User: The target is a dual specificity protein phosphatase family protein from Betaproteobacteria.

Target sequence: MSLKTVIFMGRIEAEAEPARSDWAVISLSEWGSETAKLKDGWYAVLRQEFHDIDQEMPDEPYVLFSEDQAREMIRFVETVEANGIDGILVHCRAGISRSAAVAKWIAGRYDLPFPEGYSLYNKHVFRVLLSAENL

Starting minibinder sequence: NNESREELFEMMAALVIVREERGLFDDELVEEIMKRFGFKTIMELVEEYEKVREELIREGKLRF

Computed backbone of the complex, before any changes:
């Protein structure tokens, strides 16, 4: 069984998206911010909170994407793929950096389309996912 | 109302500098830029980002 599609978008677009019972959602929010109000009916929703940073910022209150979050995300994706889910929607606030990194990782893992030349994905998120999947 | 090209460059440069030098992507500034300057797609913003980044490198205003 193979996952067929991964897409990424911003929060406003994700909230407007009609739910698909054969799709899962990975919903990314800023730490301490209001979570996305997704419509009912998605197969499953994983919610995580971390800031859009790509390195430790000592003495700053930013929360960096962690290995534990990556392992949880990988487990979620593997579980929904194993249950025959057709697609995964990933969103963050703007739909440009964090969600793109997760979507890029999923696309590479399952040989799915990803926009050619897209360069603005969060490099730290992508690297941590690649590292964690090898464990 | 459309804003001047100079204002777009200044706001994009702020976004680029903070991201490239400090590793922070400012979602709020991105949303403001897209709204104020009428970007219809994220690919339009991505293209502008890369253009401004290259210009800042040429001007010696980014540290790599």
């Amino acid at each position: 069984m193979s996952l067929k599609t991964v897409i990424f978008m911003g929060r406003i677009e994700a909230e407007a998206e009609p739910a698909r019972s054969d799709w899962a959602v990975i919903s990314l929010s800023e730490w301490g911010s209001e979570t996305a109000k997704l419509k009912d009916g998605w197969y499953a929703v994983l919610r995580q909170e971390f800031h859009d940073i790509d390195q430790e910022m000592p003495d700053e209150p930013y929360v960096l994407f962690s290995e534990d979050q990556a392992r949880e995300m990988i487990r979620f994706v593997e579980t929904v793929e194993a249950n025959g889910i057709d697609g995964i929607l990933v969103h963050c606030r703007a739909g440009i950096s964090r969600s793109a990194a997760v979507a890029k990782w999923i696309a590479g893992r399952y040989d799915l389309p990803f926009p050619e030349g897209y360069s603005l994905y969060n490099k730290h998120v992508f690297r941590v996912l690649l590292s964690a999947e090898n464990l | 109302n459309n804003e001047s090209r100079e204002e777009l460059f200044e706001m994009m440069a702020a976004l680029v500098i903070v991201r490239e030098e400090r590793g922070l992507f400012d979602d709020e500034l991105v949303e403001e830029i897209m709204k104020r300057f009428g970007f219809k797609t994220i690919m339009e913003l991505v293209e502008e980002y890369e253009k401004v980044r290259e210009e800042l490198i040429r001007e010696g205003k980014l540290r790599f």

Expert: All structures and binding effects discussed here are computed, and none has been measured.

User: The first candidate mutates the binder with Phe25Val/Ile42Met. Loop residue Phe25 makes a backbone hydrogen bond with target Asp52 and rests against target Asp52, Ile96 and Ser97. Ile42, in helix 3, touches target Phe8 and Ile96. What happens?

Expert: Computed binding stays about level, so the starting design remains the parent. Val25 keeps the backbone bond but no longer reaches target Ile96, and Met42 loses target Phe8. Binder Val30 now meets target Ile96, which may compensate.

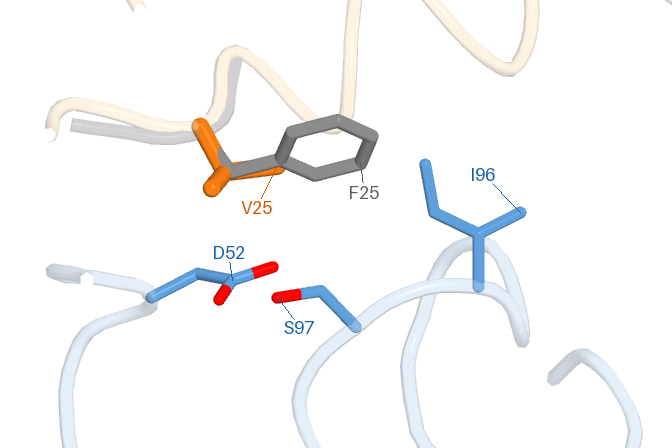
Phe25Val beside target Asp52, Ile96 and Ser97, with the old side chain gray, the new one orange and target residues blue. Dashes in these pictures mark polar contacts in a single prediction; the text goes by what most predictions agree on, which may be fewer bonds.

User: What about Leu24Met/Glu31Asp? Leu24 lies in the loop against target Ile53 and Tyr62, while Glu31 in helix 2 forms a salt bridge with target Arg93.

Expert: This candidate is less likely to bind, by the model, and is dropped. It has no reliable pose to inspect. The shorter aspartate may struggle to reach the arginine, or methionine may fit less snugly, but the effects cannot be separated.

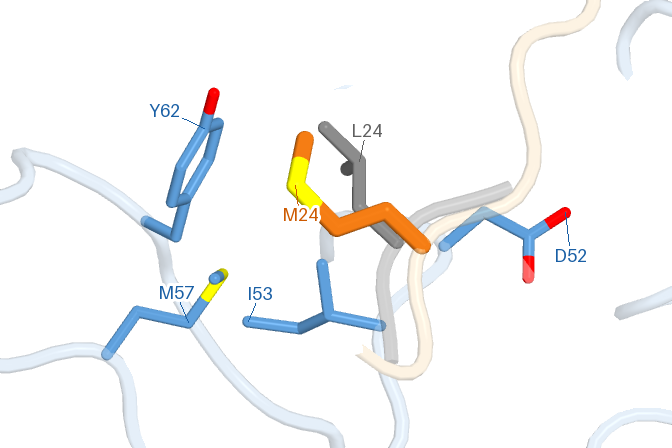
Leu24Met with target Asp52, Ile53, Met57 and Tyr62.

User: Glu32Lys reverses a charge in helix 2, where the glutamate has no lasting contact with the target. Does that matter?

Expert: Predicted binding is essentially unchanged, and the parent stays. Lysine does not engage the target either, which probably explains the tolerance.

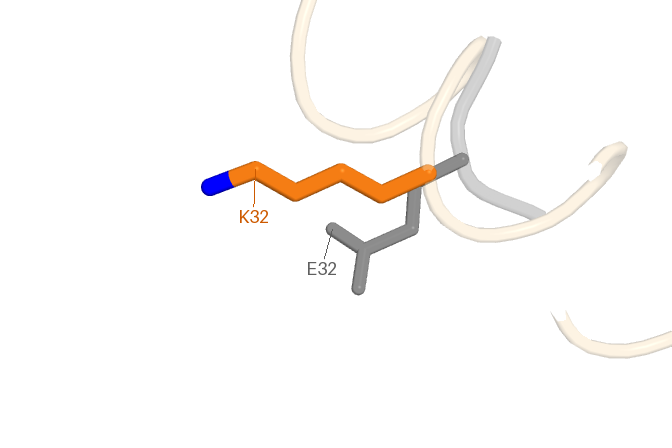
Glu32Lys, with no target residue near enough to draw.

User: And Ala13Ser? This helix 1 alanine makes no consistent target contact.

Expert: It is predicted to weaken binding sharply and is discarded. The model cannot place the binder with confidence, and interface contacts offer no explanation. Serine is more polar and less helix-friendly than alanine, so it may disturb the binder's own fold.

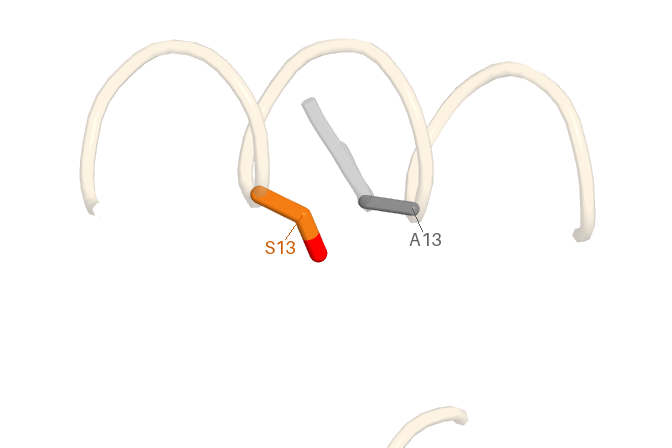
Ala13Ser laid onto the parent's pose, with no target residue in range.

User: Phe64Leu changes the binder's C-terminal residue, which has no stable contact with the target. How does it fare?

Expert: It outperforms the parent in silico and takes its place. Leu64 forms no persistent target contact either, so the contacts leave this gain unexplained.

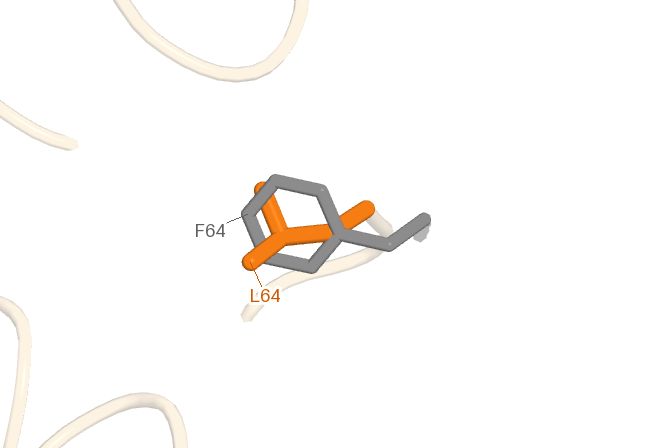
Phe64Leu, with no target residue close enough to show.

User: Next is Tyr49Val in helix 3, where the tyrosine leans on target Leu120.

Expert: Computed binding goes up substantially, and the new parent carries both Val49 and Leu64. Valine still touches target Leu120. Binder Val30 and Val46 now reach target Ile96, and binder Arg19 gains a salt bridge with target Asp52 while losing its bond to the target Tyr121 backbone. Binder Leu24 and Glu31 give up some packing. The benefit may come from this wider resettling more than from valine's own contact.

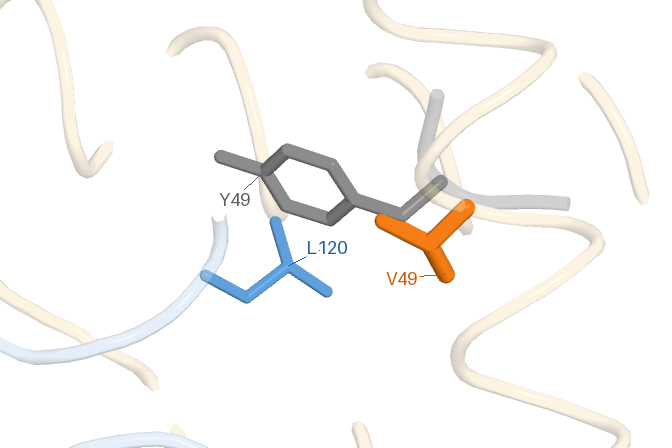
Tyr49Val next to target Leu120.

User: What does Phe25Trp/Glu50Gln do? Phe25 still sits against target Asp52, Ile96 and Ser97. Glu50, in helix 3, hydrogen bonds to both the side chain and backbone of target Ser119 and touches target Leu120.

Expert: The pair is expected to reduce affinity greatly and is not kept. Trp25 preserves the phenylalanine's contacts, whereas Gln50 keeps the backbone bond to target Ser119 but loses the side-chain one. A neutral amide may hold the serine less firmly, though the bulkier tryptophan could also be responsible.

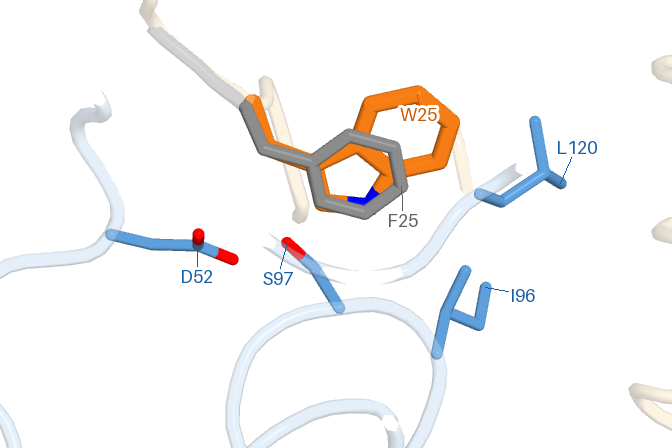
Phe25Trp with target Asp52, Ile96, Ser97 and Leu120.

User: How about Leu24Ile/Val46Arg? Leu24 now touches target Tyr62, and Val46 in helix 3 nestles among target Ile96, Tyr118 and Leu120.

Expert: It underperforms in silico, so the parent stands. Ile24 adds target Met57. Arg46 reaches target Phe8 and hydrogen bonds to the target Gly95 backbone, but it leaves target Leu120, and binder Met43 loses target Tyr118. Putting a long, charged side chain into a hydrophobic patch may cost more than the new contacts return, although neither mutation is seen alone.

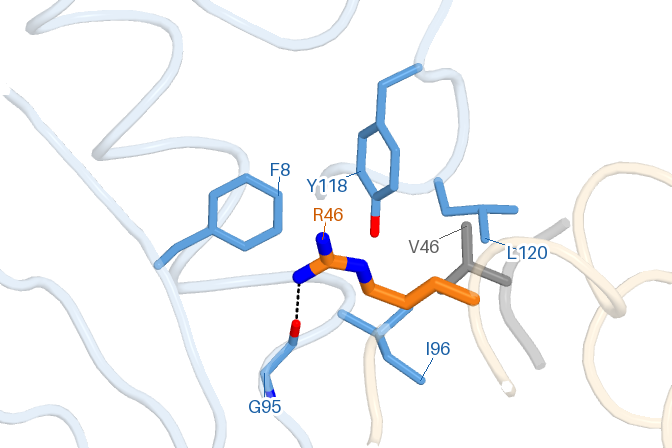
Val46Arg among target Phe8, Gly95, Ile96, Tyr118 and Leu120.

User: Asp27 in helix 2 forms a salt bridge with target Arg98 and touches target Arg93, while lying near the like charges of target Glu30 and Asp52. What comes of Asp27Tyr?

Expert: Computed binding falls steeply, with no dependable pose, and Asp27 is retained. Tyrosine cannot form the salt bridge and needs much more room. A small acid seems to suit this spot despite its acidic neighbors.

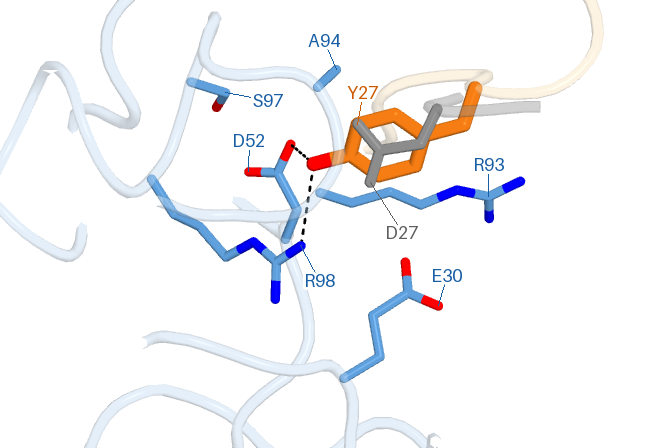
Asp27Tyr with target Glu30, Asp52, Arg93, Ala94, Ser97 and Arg98.

User: And Arg53Tyr? This helix 3 arginine only grazes target Ser119 and Leu120.

Expert: The candidate is far less likely to bind, by the model, and is set aside. No trustworthy pose emerges, and such light contacts hardly explain the loss. A rigid ring may fit poorly where a flexible, charged chain can adapt.

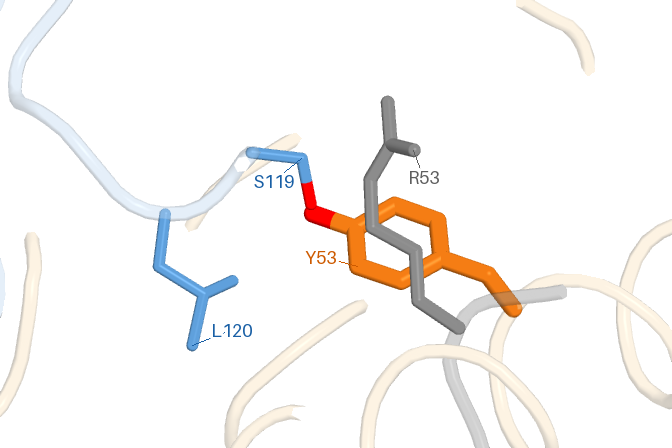
Arg53Tyr near target Ser119 and Leu120.

User: Glu50Asp keeps the charge but shortens the side chain that bonds to target Ser119 and lies against target Leu120. What is the result?

Expert: It is predicted to weaken binding severely, so Glu50 stays. Asp50 still bonds to the serine's side chain but loses the backbone bond and the packing. Binder Arg19 also loses its bridge to target Asp52, and binder Val46 leaves target Ile96. A new bridge from binder Glu28 to target Arg93 does not make up for this. Glutamate's reach appears to matter.

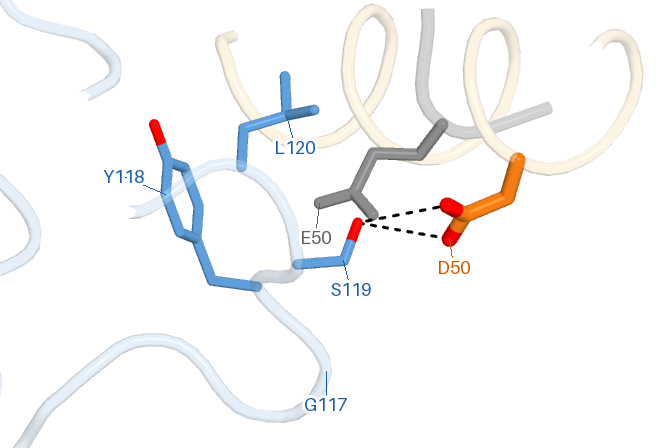
Glu50Asp with target Gly117, Tyr118, Ser119 and Leu120.

User: Ile42Lys/Val49Tyr adds a charge to helix 3 and restores the original tyrosine. In the parent, Ile42 touches target Ile96 and Val49 touches target Leu120. How does that go?

Expert: This combination is expected to enhance affinity and becomes the parent, with Leu64 carried along. Lys42 hydrogen bonds to the target Phe8 backbone and lies against target Phe8, Ile96 and Tyr118. Tyr49 meets target Leu120, and the contacts of binder Arg19, Leu24, Val30 and Val46 largely revert to their earlier pattern.

Since valine did much better than tyrosine alongside Ile42, lysine is the likelier source of the gain. Its hydrocarbon stem can cover nonpolar surface while its amine reaches a backbone carbonyl. Lys42 is never seen with Val49, however, so the two positions may depend on each other.

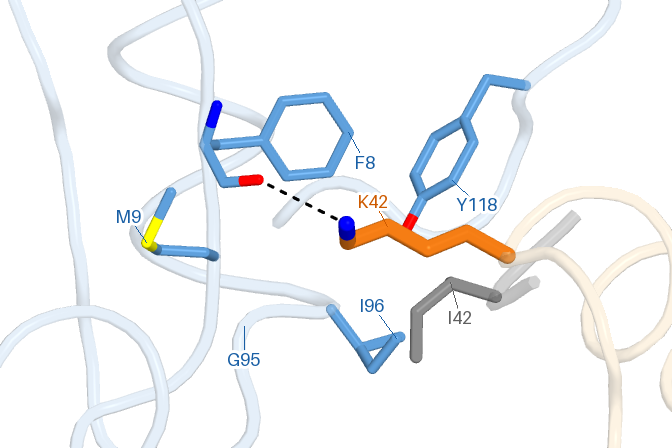
Ile42Lys with target Phe8, Met9, Gly95, Ile96 and Tyr118, the old binder laid onto the new pose.

User: What about Arg63Lys, in the binder's tail, with no regular target contact?

Expert: Computed binding barely moves, and the parent is kept. Lys63 preserves the charge and also stays clear of the target. Binder Arg19 loses its bond to the target Tyr121 backbone, but also moves away from the like charge of target Lys123.

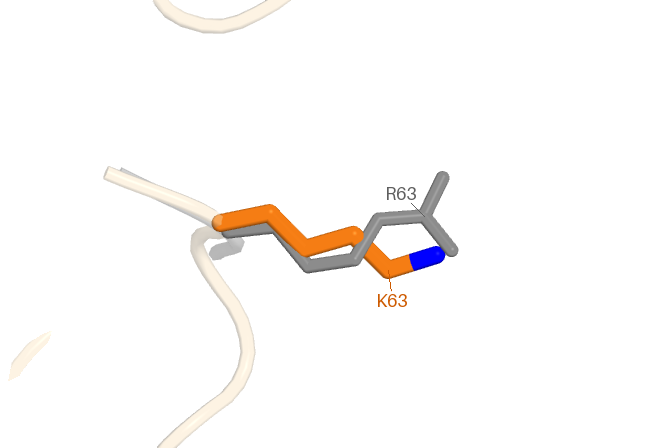
Arg63Lys, with no target residue near enough to appear.

User: Ile17Arg puts a charge in helix 1, where the isoleucine has no sustained target contact. Any effect?

Expert: It performs about like the parent in silico and is not adopted. Arg17 finds no target partner, and binder Arg19 shifts just as it does with Arg63Lys. Its bond to target Tyr121 therefore looks dispensable.

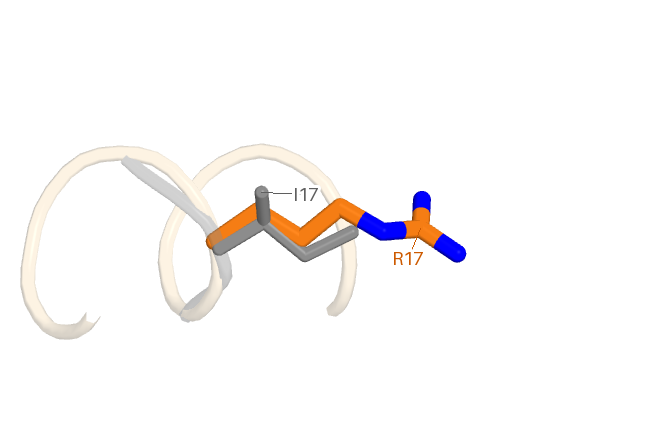
Ile17Arg, with no target residue within drawing range.

User: And Glu47Asn? This helix 3 glutamate does not consistently touch the target.

Expert: Expected affinity is much the same, leaving the parent in place. Asn47 stays out of the interface too, so the charge here seems unimportant.

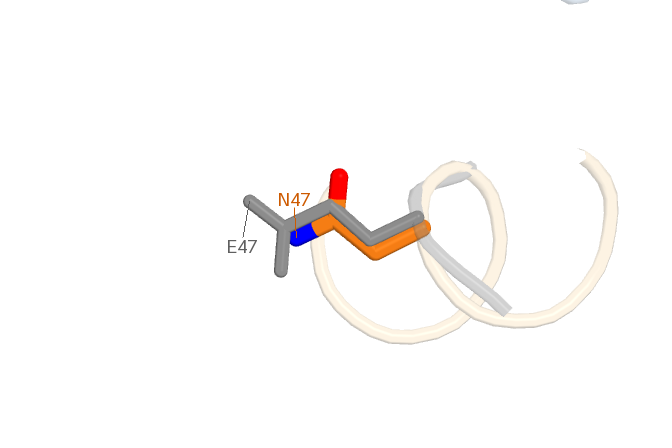
Glu47Asn, with no target residue close enough to include.

User: What happens with Arg19Gln/Glu50Gln? Arg19 in helix 1 forms a salt bridge with target Asp54, hydrogen bonds to target Ser97 and the Tyr121 backbone, and sits near target Lys123. Glu50 bonds to target Ser119.

Expert: Computed binding goes down, and the pair is rejected. Gln19 makes only a hydrogen bond to target Asp54, while Gln50 keeps its bond to target Ser119. Losing arginine's charge and reach is a plausible cause, but Gln50 appears in both this candidate and an earlier weaker one, so it may share the blame.

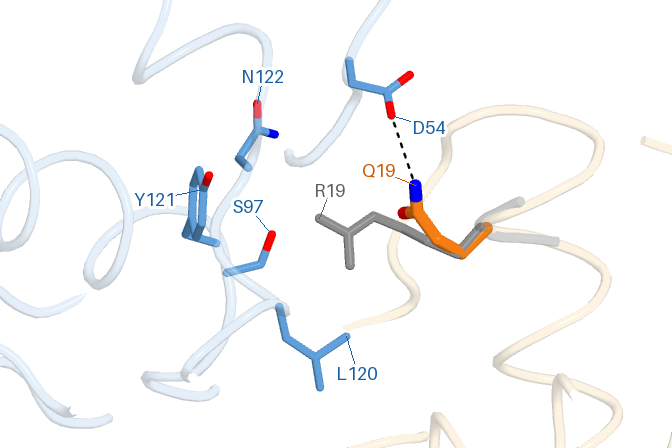
Arg19Gln with target Asp54, Ser97, Leu120, Tyr121 and Asn122.

User: Which design is best overall, and what does this target want from a binder?

Expert: The best carries Ile42Lys/Phe64Leu, with position 49 back at tyrosine. It has a confidently modelled interface and is far more likely to bind than the starting design, by the model.

Final sequence: NNESREELFEMMAALVIVREERGLFDDELVEEIMKRFGFKTKMELVEEYEKVREELIREGKLRL

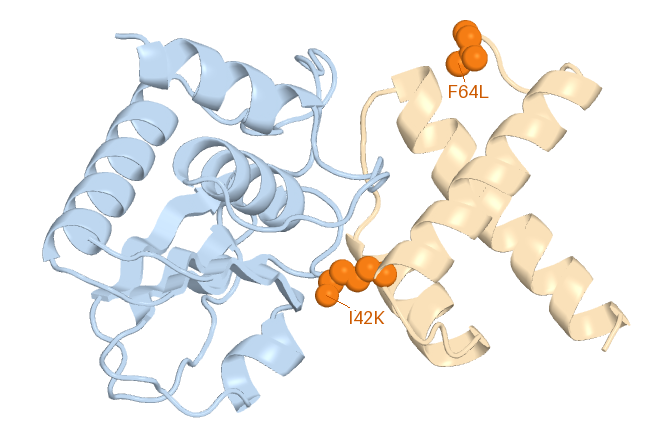
The whole final complex, with the target pale blue, the binder pale orange and side chains that differ from the start as orange spheres.

The predictions favor a binder loop whose backbone, at Arg22, Gly23 and Phe25, pairs with target Gln55, Asp54 and Asp52. Nonpolar side chains support it, with binder Leu24 against target Ile53, Met57 and Tyr62, and binder Phe25 against target Ile96.

They also favor hydrophobic cover for target Ile96, Tyr118 and Leu120, supplied by binder Met34, Met43, Leu45, Val46 and Tyr49, although valine also serves at 49. At the edge of that patch, binder Lys42 combines packing with a bond to the target Phe8 backbone.

Around this, the preferred design has complementary polar groups: binder Arg19 for target Asp54 and Ser97, binder Asp27 for target Arg98, binder Glu28 and Glu31 for target Arg93, and a full-length glutamate at binder position 50 for target Ser119.

The clearest things to avoid in the binder are tyrosine at 27 or 53, aspartate at 50 and serine at 13. Met24, Ile24, Trp25, Asp31, Arg46, Gln19 and Gln50 are only suspect, since each comes paired with another mutation. Binder positions 17, 32, 47 and 63 tolerate the changes tried, but positions 13 and 64 show that residues outside the interface can still shift predicted binding.